The target is a pentapeptide repeat-containing protein from a Chloroflexota bacterium.

Target sequence: MIDSKKIIYKGKKAVDEWITNHPDQRLDLSNLRFDKYDFKGWRLSRSIFNNASFIDCNFSEADISEISALNTNFSGCDFNNASLNRSNFSGSNCTGADFTNAWLYRCNFSGADLSNANFHLATTHKVKWPNDIILK

Starting binder sequence: MVWTKEDMEEYLAEMHKAHKRYSKQAKKVDNNPNPSEEDLKELASLWRNLERMMDKYDRQRELRAEALRQ

All structures and binding outcomes here are computed predictions, not laboratory measurements.

Proline in place of the binder's Ala26 appears highly detrimental to predicted binding. Ala26, in helix 1, only grazes the target's Leu121, yet the variant cannot be placed reliably on the target. Proline lacks a backbone amide hydrogen and probably disrupts the helix. The starting binder remains the template, the best design so far.

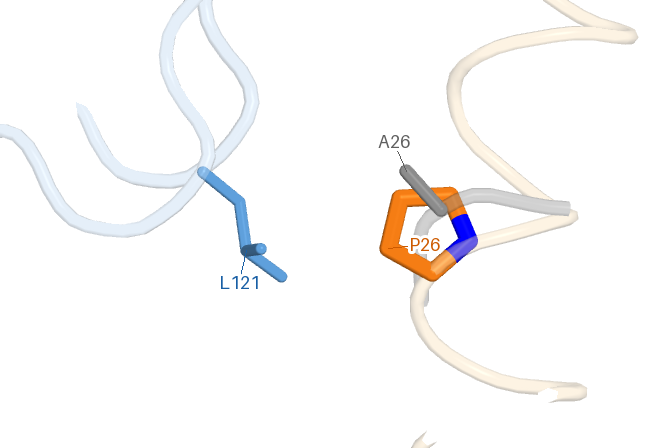
Proline (orange) in place of Ala26 (gray), overlaid on the template's pose near target Leu121 (blue). Each close-up shows one of several predicted models, with close polar atoms joined by dashes; the text counts only contacts that most of the models share.

With aspartate in place of Leu50, binding probably deteriorates. This helix 2 leucine lightly touches the target's Trp103, and with aspartate the binding arrangement becomes uncertain. A charge may be costly where a large aromatic neighbour limits access to water.

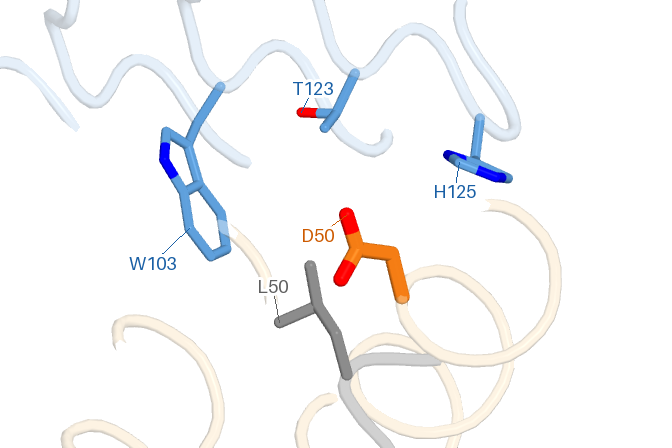
Aspartate in place of Leu50, with target Trp103, Thr123 and His125.

When aspartate stands in place of Glu10, binding is expected to stay about the same. Neither acid keeps hold of the target from this helix 1 position. Binder His16 gains a hydrogen bond to target Ser83, but the mutation is not kept.

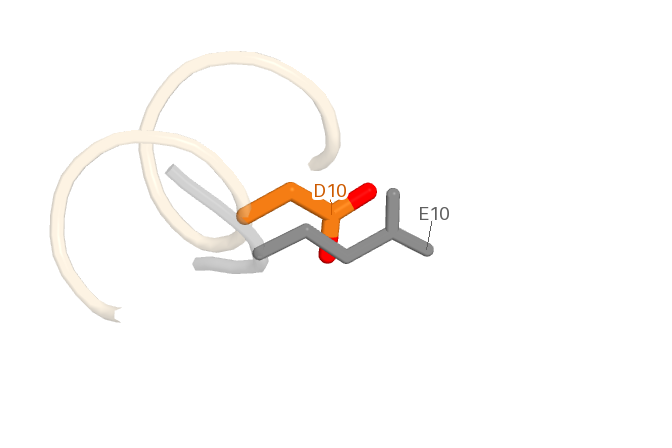
Aspartate in place of the binder's Glu10.

Compared with the template, glutamate in place of Asp58 is predicted to be far worse. From helix 2, Asp58 forms salt bridges with the target's Arg86 and Arg106 and a hydrogen bond with its Tyr105. The variant has no dependable fit. Glutamate keeps the charge but adds a methylene group, so reach and geometry seem critical.

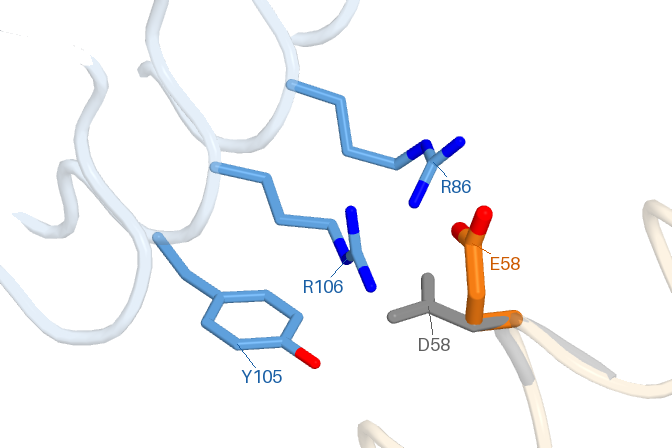
Glutamate in place of Asp58, overlaid on the template's pose with target Arg86, Tyr105 and Arg106.

Tyrosine in place of Lys27, together with glutamate in place of Asp58, appears very damaging to modelled binding. Lys27 in helix 1 skims the target's Asn101 and Leu121, and the variant's placement is unresolved. Glu58 alone already does comparable harm, so we learn only that tyrosine does not rescue it.

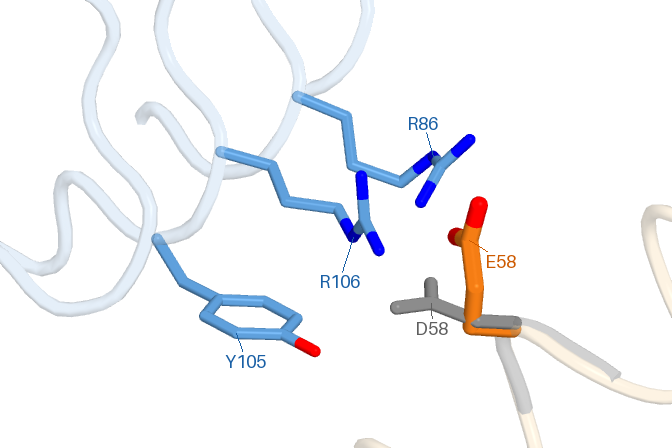
Glutamate in place of Asp58 in the double variant, overlaid on the template's pose with target Arg86, Tyr105 and Arg106.

For the design with arginine in place of Lys5, leucine in place of His19 and glutamine in place of Glu51, predicted binding deteriorates sharply. In the template, Lys5 bonds to the target's Pro23 backbone and Asp24, His19 rests on target Trp103 and hydrogen-bonds to Thr123, and Glu51 hydrogen-bonds to target His125. No convincing complex emerges, and with polar contacts altered on both helices, no single mutation can be blamed.

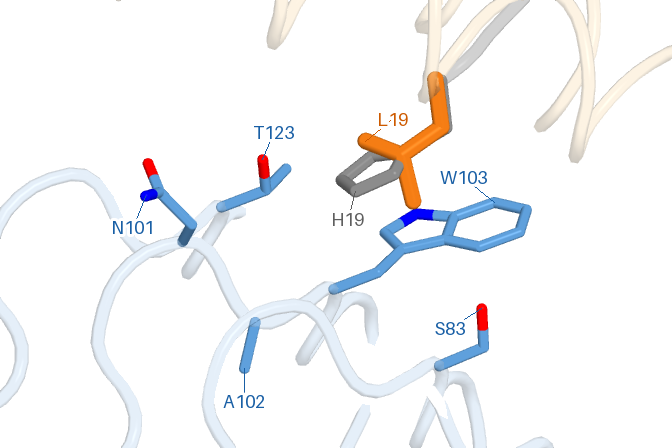
Leucine in place of His19, overlaid on the template's pose near target Ala102, Trp103 and Thr123.

With tryptophan in place of His19, lysine in place of Ala26 and valine in place of Arg61, binding is expected to strengthen. Trp19 retains the contacts with target Trp103 and Thr123, while its larger ring also reaches Asn81 and Ala102. Lys26 lies against target Leu121 and hydrogen-bonds to the Ala122 backbone. In helix 2, Val61 gives up a salt bridge to target Glu66 but still touches Arg86, now without a like charge beside it. Broader packing, the added hydrogen bond and reduced repulsion could each contribute. This design becomes the template.

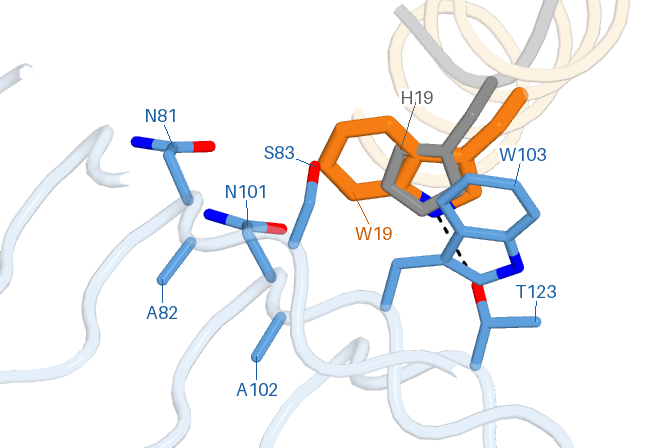
Tryptophan in place of His19, with target residues including Asn81, Ala102, Trp103 and Thr123.

Against this template, arginine in place of Tyr22 plus glycine in place of Val61 is computed to be worse. Position 22 loses its faint touch on target Thr123, and glycine has no side chain to set against target Arg86. Binder Met15 gains contact with target Tyr105, but Lys5 loses its bonds to the target and Trp19 its hydrogen bond. Glycine may also loosen helix 2, though the mutations' effects cannot be separated.

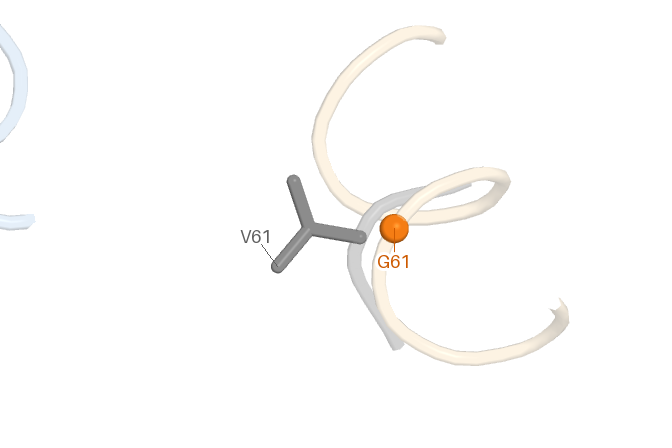
Glycine in place of Val61, with the template binder overlaid on the variant's pose.

Aspartate in place of Glu9, with lysine in place of His16, appears beneficial to predicted binding. On helix 1, Asp9 turns a marginal contact with target Arg46 into a salt bridge. His16 hydrogen-bonds to target Ser83 and leans on Trp103, whereas Lys16 only brushes these and Asp63. Binder Lys5 also loses its salt bridge to target Asp24, and binder Met54 its backbone hydrogen bond to target Tyr105. The new charge pair may help, but the contacts do not fully explain the gain. Both mutations are carried forward.

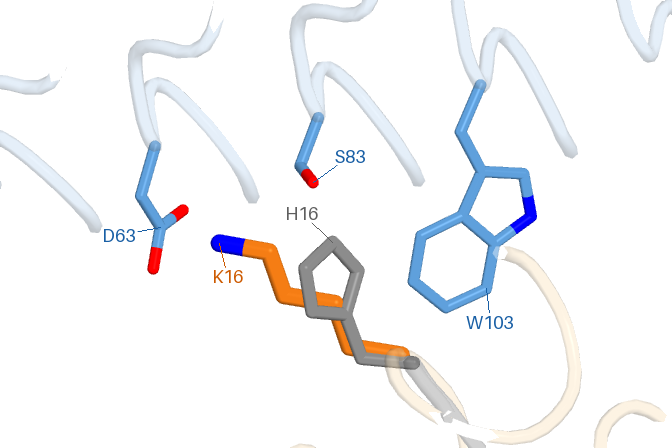
Lysine in place of His16, with target Asp63, Ser83 and Trp103.

With histidine in place of Asp30, modelled binding improves. Late in helix 1, Asp30 hydrogen-bonds to the target's His120 and touches Leu121. Histidine drops that bond and nestles against both residues, suggesting that this patch suits a ring better than a small acid. His30 joins the template.

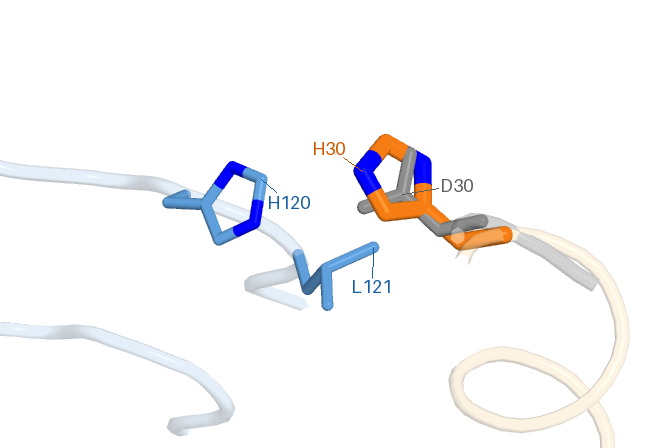
Histidine in place of Asp30, with target His120 and Leu121.

When aspartate is put in place of His30 and tyrosine in place of Met54, binding is expected to weaken greatly. His30 covers target His120 and Leu121, while Met54 in helix 2 fits against target Trp103 and Tyr105. The variant finds no reliable position. It differs from the previous template only by Tyr54, which implicates that residue: a rigid, bulky ring probably cannot fit where flexible methionine does.

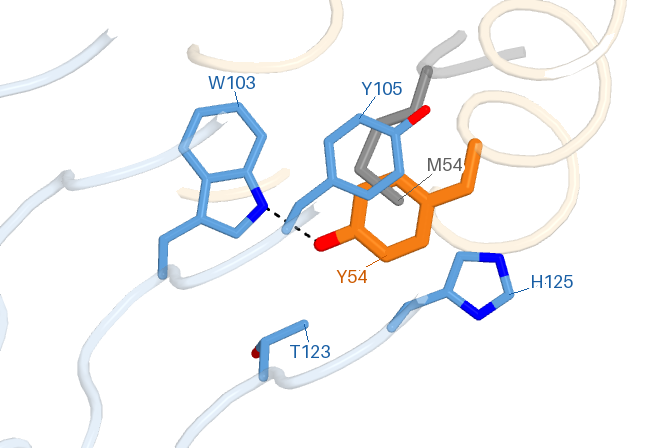
Tyrosine in place of Met54, with target Trp103, Tyr105, Thr123 and His125.

Relative to the template, glutamine in place of Asp7 is predicted to be roughly equivalent. Neither side chain at this helix 1 site engages the target consistently. A salt bridge appears between binder Asp58 and target Lys126 without evident benefit, and Asp7 stays.

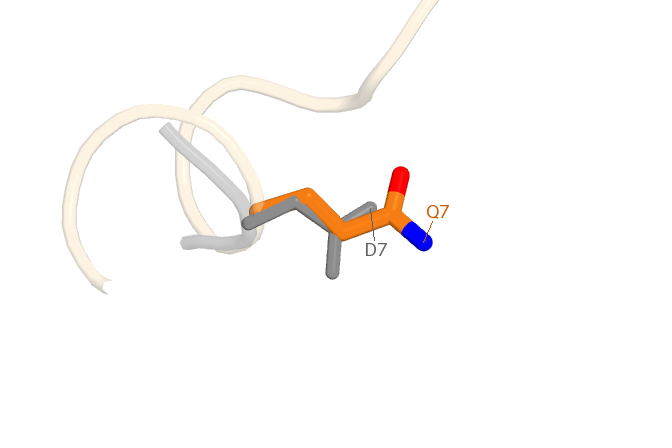
Glutamine in place of the binder's Asp7.

Aspartate in place of Glu10, alanine in place of Ser23 and tyrosine in place of Leu43 together appear inconsequential for predicted binding. Ser23's glancing contact with target Asn101 disappears, and the other positions have no lasting partner before or after. Little changes at the interface, and the template stands.

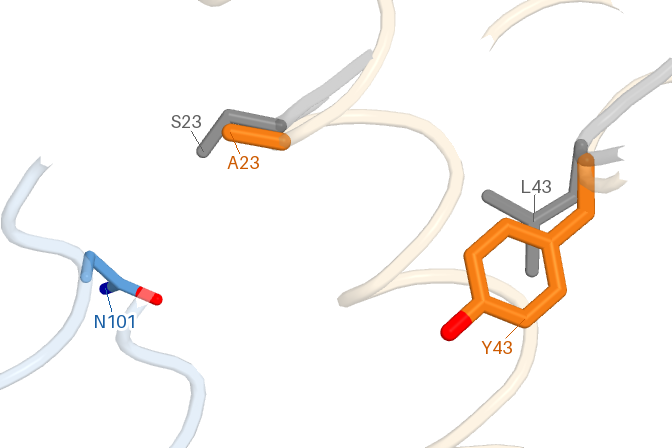
Alanine in place of Ser23 and tyrosine in place of Leu43, with target Asn101.

For the design with glutamate in place of Lys56, binding probably persists much as before. This helix 2 position makes no sustained target contact with either charge, which may explain the tolerance. Binder Asp58 again picks up target Lys126, but the mutation is not retained.

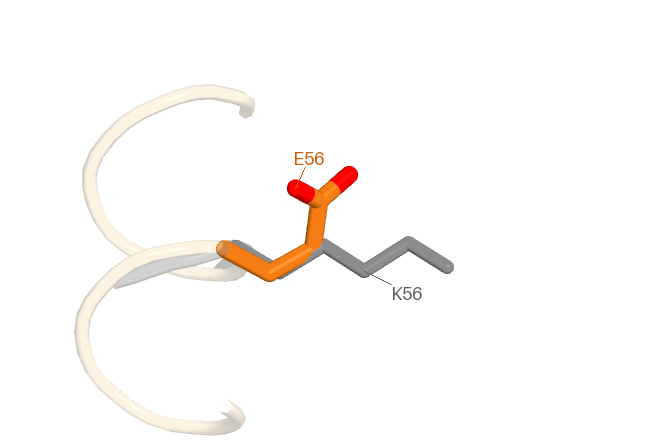
Glutamate in place of the binder's Lys56.

When tyrosine in place of Leu43 is applied alone, predicted binding stays about level. Neither residue holds on to the target from this part of helix 2, consistent with the earlier triple mutation. The template keeps leucine.

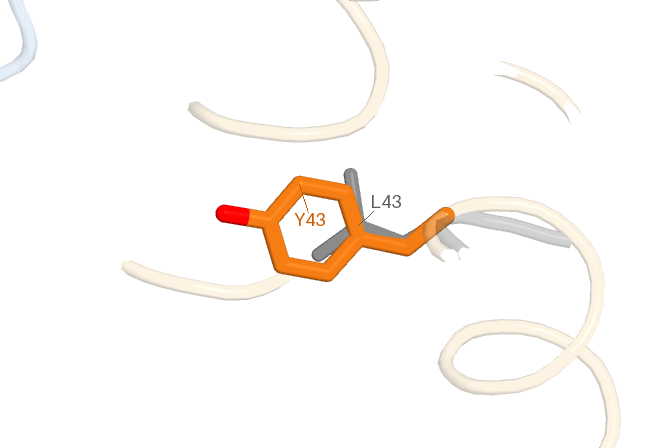
Tyrosine in place of the binder's Leu43.

Set beside the template, alanine in place of Asn31 is computed to bind about equally well. Although next to His30 in helix 1, neither residue has a regular partner on the target, so the amide seems dispensable. The template is unchanged.

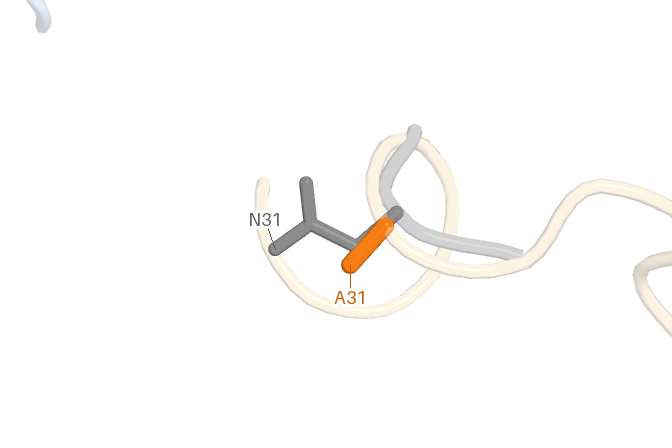
Alanine in place of the binder's Asn31.

The best design overall carries Asp9, Lys16, Trp19, Lys26, His30 and Val61. It is predicted to bind far better than the starting binder, with moderate confidence in its modelled interface.

Final binder sequence: MVWTKEDMDEYLAEMKKAWKRYSKQKKKVHNNPNPSEEDLKELASLWRNLERMMDKYDRQVELRAEALRQ

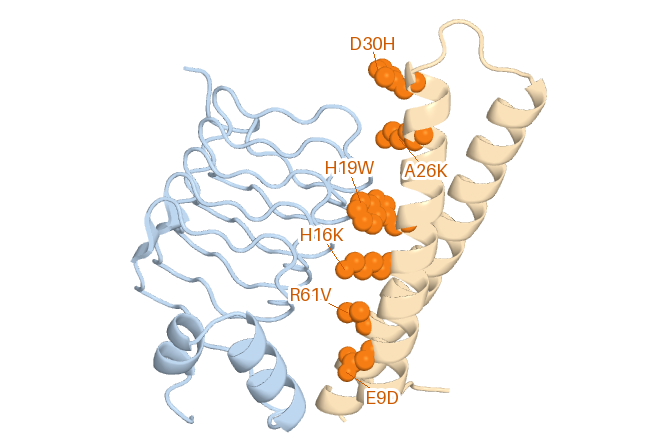
The final complex, with the target pale blue, the binder pale orange and side chains that differ from the start as orange spheres.

The predictions favor a binder that surrounds the target's Trp103. In the final model, binder Met15, Lys16, Trp19 and Met54 all lie against it, with the flexible Met54 also meeting target Tyr105. Further along helix 1, histidine is preferred to aspartate at position 30, against target His120 and Leu121. A large ring that can hydrogen-bond at 19, a long donor at 26 that reaches the target backbone, and a small nonpolar residue at 61 are favored as a group. Asp9, which pairs with target Arg46, is likewise supported only together with Lys16.

On helix 2, the predictions favor a short acid at 58 for the target's Arg86 and Arg106. Nearby, binder Asp55, Tyr57 and Trp47 meet target Lys126, Glu66 and His125 respectively, although no mutation tests them. The models argue against proline at 26, aspartate at 50, tyrosine at 54, glutamate at 58, and the pairing of Arg22 with Gly61, as well as Arg5, Leu19 and Gln51 combined. Binder positions 7, 10, 31, 43 and 56 tolerate the mutations tried but offer no predicted gain.